# Nanobody design against ribonuclease VapC

A tryptophan in a helix was the most distinctive residue of this site on ribonuclease VapC, among small alanines and serines, other aromatics and several arginines. All structures and binding outcomes here came from computation, with nothing measured.

Target sequence: MVKALFDTNILIDYLGGVESARTELGRYDYRAISTISWMEVLVGTSSHDEAAMRAWLSSFDVIALDEAVANRAVTIRQERRIRLPDAIVWASAQVNGLLLVSRNTKDFPATEPGVRVPYQI

Starting nanobody: QVQLQESGGGLVQAGGSLRLSCVASGRISSDSVMVWFRQAPGKERKFVAAIRKEKLYYAESVKGRFTISRDNAKNTVHLQMNSLKPEDTAVYYCHSLDPRPFEEYWGKGTQVTVSS

Here is the predicted structure of the unmutated complex.
């Protein structure tokens, strides 16, 4: 049974009505997001919609930016020149043994272990 | 297939109270997010309140006046609406989002009319 962590772009796709994103979310019995993705969705949300968005985000397990994730993110940032927010997303998946699901192939190449690129728009 | 049935709507004077109920006709996970939305004539459907387990969420316009609650044993969600105002007039919809499996359901709505 595969457990997944979704990058922000998959969440935005779903909220925008992209059918492939809905299908992708439905593949997994366990769905997680990083604290970064939680923040990025809420930053883009109007104050009018904030409570609704917080309720929807509560349907995911939110991976905390704890010491283990932070340390791993530092290492990723140093080795790959990935911006720190993306490094935290990747670290959240790696530390917790989760499949990283993202359309961001520049920062998360499909050839990397534990990375899935589920569709293109 | 889950079907959601709302009840408890009606006509009430400003300042009055109503209690809405939403009963599911099939299995709804205790992990589901249960939501109330409302839609006034000619306007977009707007979020009112949501509940998941013990966590409660309210639109600012209803905070302190509305209370959402859930009875998992009876497969029912309630919306207690106090201090009603004419601007609360709308069709109220029940919505279920089950994250495991990822499934969404909508009720057909119940009319609430608040007279001044």
């Amino acid at each position: 049974m595969v457990k997944a962590l979704f990058d922000t772009n998959i969440l935005i796709d779903y909220l925008g009505g992209v059918e492939s994103a809905r299908t992708e979310l439905g593949r997994y019995d366990y769905r997680a997001i990083s604290t970064i993705s939680w923040m990025e969705v809420l930053v883009g949300t109007s104050s009018h919609d904030e409570a609704a968005m917080r309720a929807w985000l509560s349907s995911f397990d939110v991976i905390a930016l704890d010491e283990a994730v932070a340390n791993r993110a530092v290492t990723i940032r140093q080795e790959r020149r990935i911006r720190l927010p993306d490094a935290i997303v990747w670290a959240s998946a790696q530390v917790n043994g989760l499949l990283l699901v993202s359309r961001n192939t520049k920062d998360f190449p499909a050839t990397e272990p534990g990375v899935r690129v589920p569709y293109q728009i | 297939q889950v079907q959601l049935q709302e009840s408890g709507g009606g006509l009430v004077q400003a300042g009055g109270s109503l209690r809405l109920s939403c009963v599911a006709s099939g299995r709804i996970s205790s992990d589901s997010v249960m939501v109330w939305f409302r839609q006034a004539p000619g306007k977009e459907r707007k979020f009112v309140a949501a509940i998941r387990k013990e966590k409660l969420y309210y639109a600012e316009s209803v905070k302190g006046r509305f209370t959402i609650s859930r009875d998992n044993a009876k497969n029912t969600v309630h919306l207690q609406m106090n201090s009603l105002k004419p601007e609360d007039t709308a069709v109220y919809y029940c919505h279920s989002l089950d994250p495991r499996p990822f499934e969404e359901y909508w009720g057909k709505g119940t009319q609430v009319t608040v007279s001044s």

Numbering ran sequentially along each chain, without an antibody scheme. The nanobody initially met the target's A51–S59 helical stretch with framework F47, CDR1 V33, and CDR2 R52 and Y57. Its CDR3 reached target Y14, R22, G26, R31, S59 and D61. Each round made two swaps in the incumbent, the best design so far, and was compared with it. Swapped residues always belonged to the nanobody.

## Round 1: V33→I/P99→A

V33 rested against target A55, while CDR3's P99 touched S59 and hydrogen-bonded to R31 through its backbone. The pair was predicted to be harmful and was dropped. With no reliable pose, the effects of added bulk and a freer loop could not be separated.

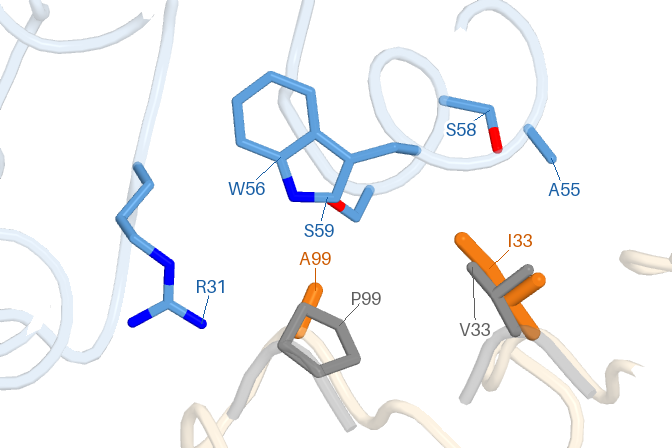
V33→I/P99→A near target R31, A55 and S59, with old side chains gray, new ones orange and target residues blue. Here and below, any dashes link polar atoms that lie close in one sampled model; the discussion ignores those that don't recur across predictions.

## Round 2: F102→H/E104→S

In CDR3, F102 lay against target Y14, G26 and R31, and E104 had a hydrogen bond to Y14 and a salt bridge with R22. This variant underperformed in silico, leaving the incumbent in place. Its placement was uncertain, but histidine is more polar than phenylalanine, and serine could not have kept the salt bridge.

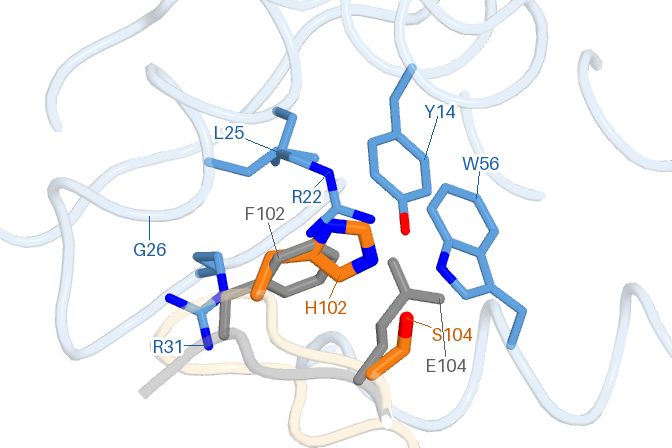
F102→H/E104→S laid onto the earlier pose, beside target Y14, R22, G26 and R31.

## Round 3: P99→W/F102→Y

P99 met target R31 and S59, and F102 met Y14, G26 and R31. Enlarging both was expected to hurt badly, and neither swap was kept. No trustworthy complex emerged, perhaps because the indole or the added hydroxyl lacked room.

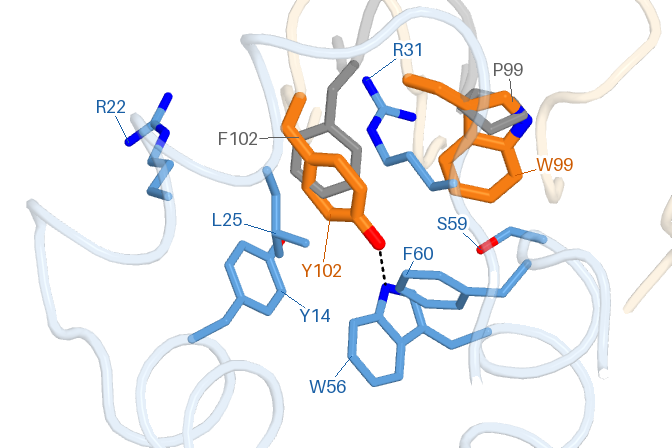
P99→W/F102→Y near target Y14, R31, W56 and S59.

## Round 4: R52→G/Y57→N

R52 leaned on target S58 and hydrogen-bonded to its backbone, while Y57 covered R54 and A55. The swaps were predicted to be very harmful and were discarded. The model could not place the nanobody with confidence, plausibly because CDR2 had given up much of its contact surface.

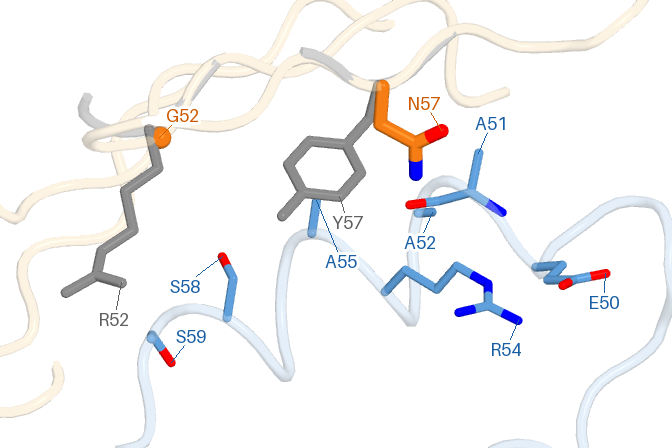
R52→G/Y57→N superimposed on the earlier pose, by target R54, A55 and S58.

## Round 5: Y57→F/Y58→N

Y57 lay over target R54 and A55, and its neighbor Y58 only grazed A51. The incumbent stayed, as the variant underperformed in silico. There was no dependable pose to explain why, though Y57's hydroxyl or Y58's support of CDR2 may have mattered.

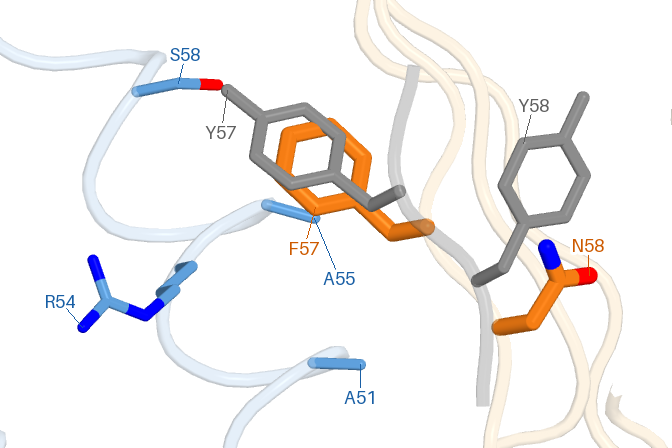
Y57→F/Y58→N beside target A51, R54 and A55.

## Round 6: V33→I/F102→E

V33 touched target A55, and F102 sat against Y14, G26 and R31. Together the swaps were expected to hurt severely, so they were dropped. The binding mode was unresolved, but putting a carboxylate where a hydrophobic ring had packed was a likely cost.

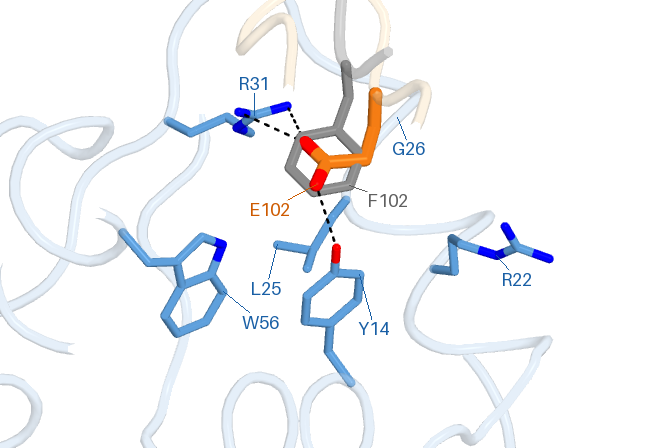
F102→E among target Y14, R22, G26 and R31.

## Round 7: V33→S/E104→F

V33 made a nonpolar contact with target A55, whereas E104 made polar ones with Y14 and R22. This combination underperformed by a wide margin in silico and was set aside. It gave no credible pose, possibly because each position had lost the chemistry suited to its partners.

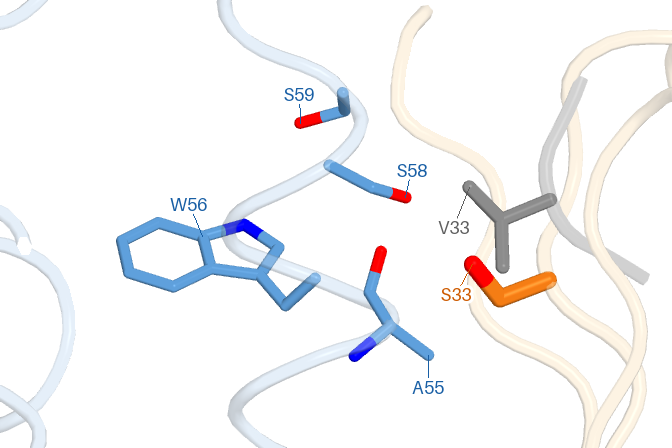
V33→S near target A55, W56 and S59.

## Round 8: R52→Q/Y57→N

R52 bonded to the backbone of target S58, and Y57 packed against R54 and A55. The change was predicted to be strongly harmful and was not retained. Docking was again uncertain. Glutamine could still donate hydrogen bonds, so suspicion fell on the ring loss shared with round 4, although that swap was never isolated.

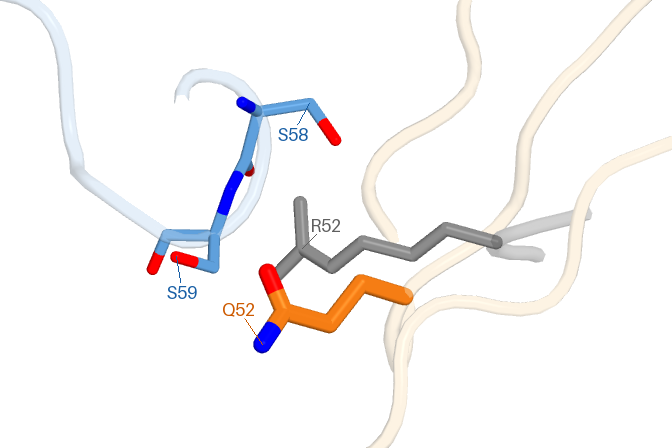
R52→Q beside target S58 and S59.

## Round 9: R52→H/E104→M

R52 engaged target S58, and E104 engaged Y14 and R22. Replacing these charged residues was expected to hurt, and the starting design remained the incumbent. No firm pose was found, but methionine would have been a poor substitute in E104's polar interactions.

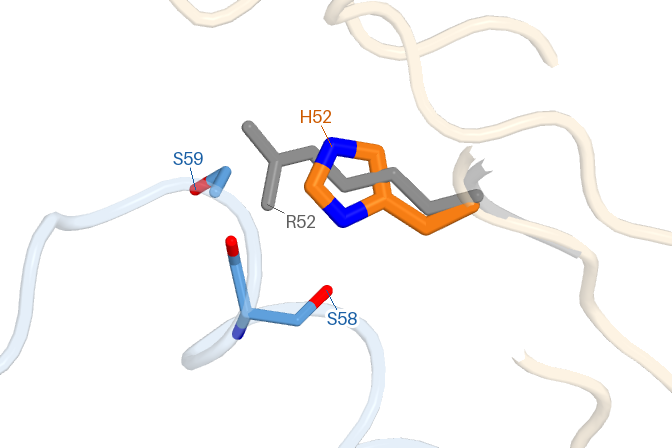
R52→H overlaid on the earlier pose, near target S58 and S59.

## Round 10: A59→F/E104→D

The nanobody's A59 in CDR2 just brushed target A51, while E104 reached Y14 and R22. The variant underperformed heavily in silico and was abandoned. Its position on the target was unclear. Aspartate kept the charge but may have been too short, or the new ring may have crowded the helix.

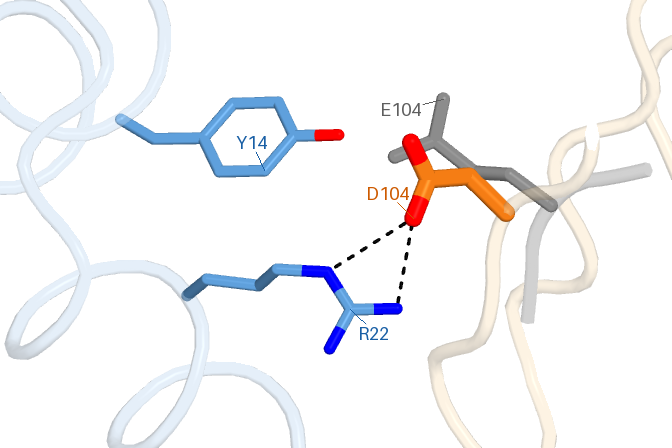
E104→D near target Y14 and R22.

## Round 11: V33→I/R52→N

V33 packed against target A55, and R52 lay along S58, bonding to its backbone. This pair was predicted to be helpful and became the incumbent.

I33 now packed against target S59, which P99 no longer touched. N52 kept the backbone hydrogen bond to S58 and also bonded to its side chain. A short amide probably matched the serine better than a long arginine. Since V33→I had featured in the setbacks of rounds 1 and 6, its value may have depended on its partner.

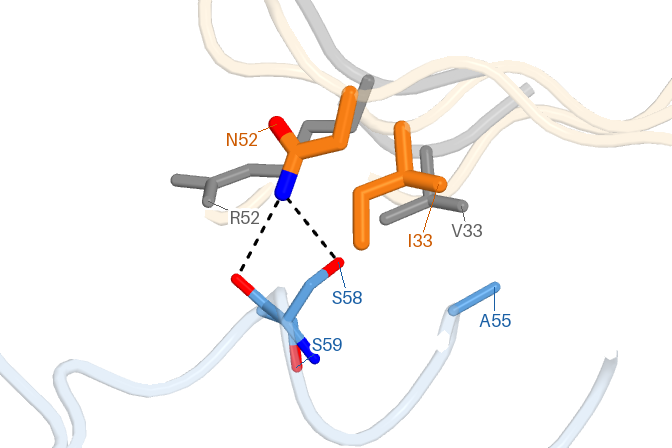
V33→I/R52→N against target A55, S58 and S59.

## Round 12: P99→A/E103→R

P99 retained its backbone bond to target R31, and E103 in CDR3 had no lasting target contact. The swaps were expected to hurt considerably, so the round 11 design stood. Without a convincing pose the cause stayed open, as both the loop's flexibility and its charge had changed.

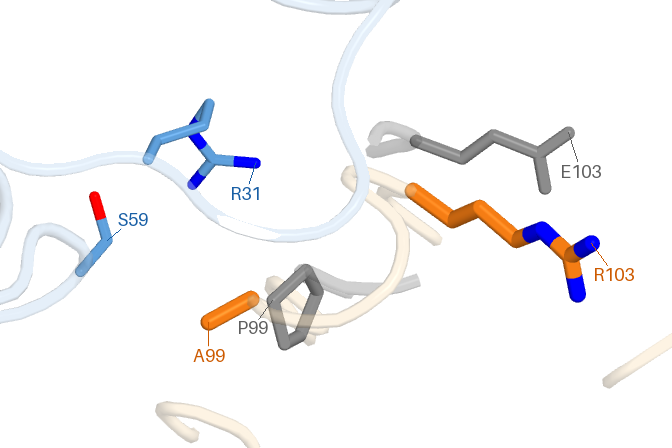
P99→A/E103→R with target R31 and S59.

## Round 13: P99→A/P101→N

P99 bonded to target R31 through its backbone, while P101 made no consistent contact. The variant greatly outperformed the incumbent in silico and replaced it.

A99 preserved the R31 bond, and N101 lightly touched target G26 and R31. The main gain was nearby, where F102 now also packed against target W56 and F60. Removing both prolines may have let CDR3 seat that ring more deeply. P99→A had not brought this benefit in rounds 1 or 12, which suggested that P101→N or the combination mattered.

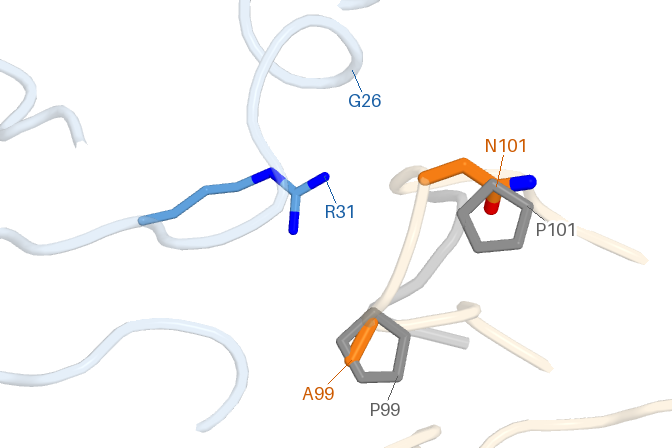
P99→A/P101→N beside target G26 and R31.

## Round 14: I33→F/Y58→L

I33 rested on target S59, and Y58 skimmed A51. This exchange was predicted to be highly harmful, and the round 13 design was kept. The complex could not be modelled confidently. Phenylalanine may have been too large at 33, or CDR2 may have needed Y58, also replaced in round 5.

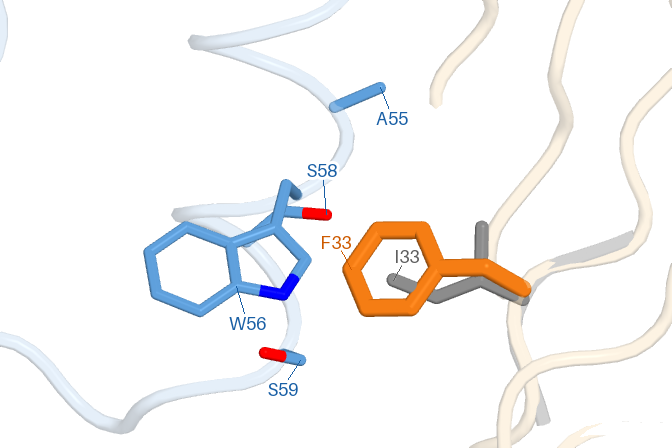
I33→F placed on the earlier pose, near target A55, W56 and S59.

## Round 15: Y57→W/E103→R

Y57 covered target R54 and A55, and E103 by now grazed R22. The pair was expected to help and was adopted as the incumbent.

W57 kept those contacts and extended to target S58, probably because its broader ring covered more of the helix. R103 packed against target R22 despite their like charges, an arrangement that arginines can reach by stacking. I33 also gained contact with target W56, and N101's backbone bonded to R22. Neither swap could be credited alone, and E103→R had fared differently in round 12, when P101 was still present.

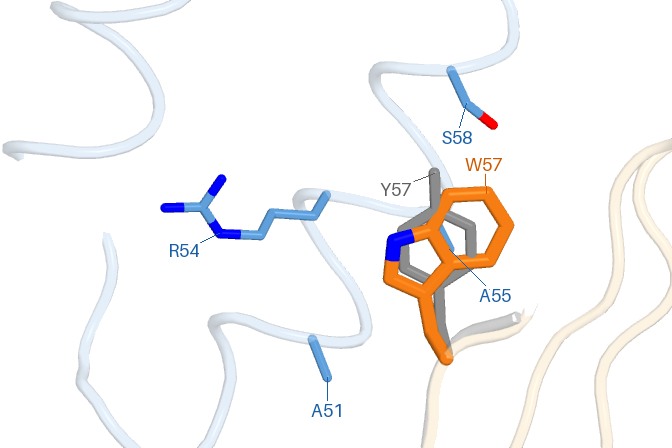
Y57→W over target R54, A55 and S58.

## Round 16: Y58→F/R103→G

Y58 made only glancing contact with target A51, while R103 lay against R22. In silico the result underperformed sharply, and it was not carried forward. The pose was unreliable. Glycine would have removed the packing against R22 and loosened CDR3, though the loss of Y58's hydroxyl could also have contributed.

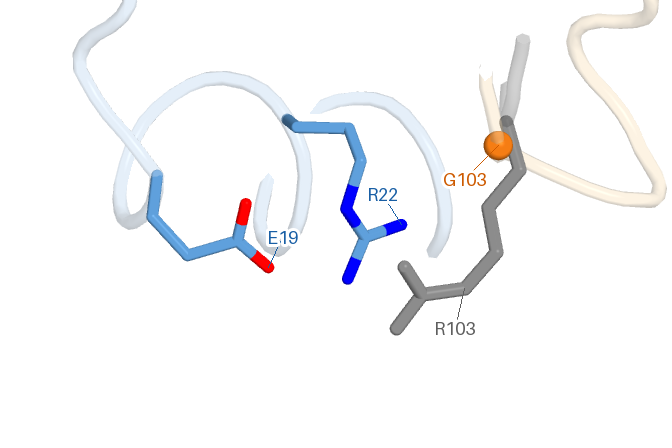
R103→G mapped onto the earlier pose, near target E19 and R22.

## Round 17: N52→K/W57→Y

N52 hydrogen-bonded to the backbone and side chain of target S58, and W57 spanned R54, A55 and S58. These swaps were predicted to do substantial harm, leaving the incumbent unchanged.

K52 touched S58 without hydrogen-bonding to it, and Y57 covered only R54 and A55. I33 also lost target S59. A new bond from F102's backbone to target Y14 apparently did not make up for the looser predicted hold on the helix.

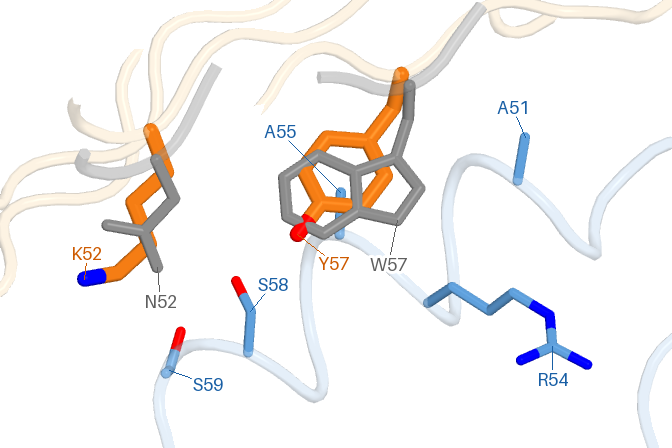
N52→K/W57→Y by target R54, A55, S58 and S59.

## Round 18: R103→E/E104→R

R103 packed against target R22, and E104 hydrogen-bonded to Y14. Exchanging their charges was expected to hurt greatly, and the variant was dropped.

E103 kept the packing and formed a salt bridge with R22, while R104 packed against Y14 and bonded to its backbone and side chain. L97 reached target W56 and F102's backbone bonded to Y14, but I33 lost S59. These mostly favorable contacts did not explain the outcome, although the S59 loss echoed round 17.

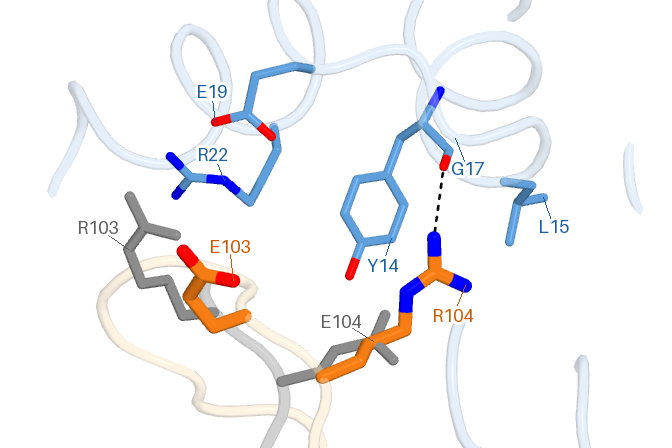
R103→E/E104→R near target Y14, E19 and R22.

## Final design

The round 15 design was the best overall. It carried V33→I/R52→N/Y57→W/P99→A/P101→N/E103→R and far outperformed the start in silico, with a confidently predicted interface.

Final sequence: QVQLQESGGGLVQAGGSLRLSCVASGRISSDSIMVWFRQAPGKERKFVAAINKEKLWYAESVKGRFTISRDNAKNTVHLQMNSLKPEDTAVYYCHSLDARNFREYWGKGTQVTVSS

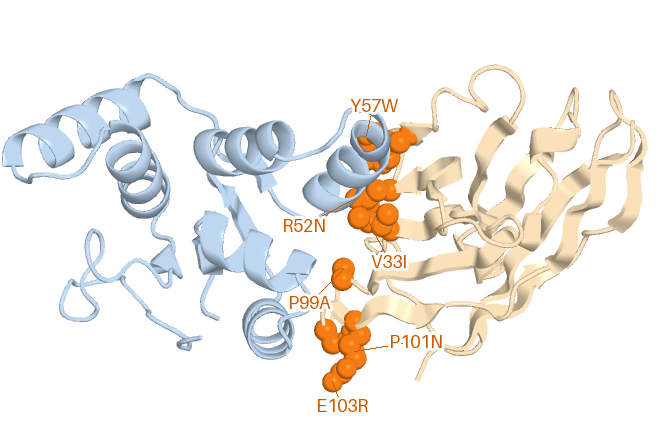
The whole final complex, with the target pale blue, the nanobody pale orange and side chains differing from the start as orange spheres.

## What the target wanted

Along the target's A51–S59 stretch, the predictions favored a branched hydrophobic residue at nanobody position 33 against W56 and S59, a short amide at 52 bonding to S58, and a broad aromatic at 57 over R54, A55 and S58. F47 covered target A51 and A52 and was never varied.

In CDR3, they favored phenylalanine at 102, set among target Y14, L25, R31, W56, S59 and F60. Alanine at 99 and asparagine at 101 replaced prolines and offered backbone bonds to target R31 and R22. Arginine at 103 packed against R22, and glutamate at 104 bonded to Y14.

Every variant that replaced Y58, F102 or E104 was predicted to be worse, as were those with serine or phenylalanine at 33 or asparagine at 57. Because swaps always came in pairs, these warnings applied most firmly to the combinations tried. Overall, the predictions favored close packing and short polar links to the helix, and an added salt bridge did not guarantee a better design.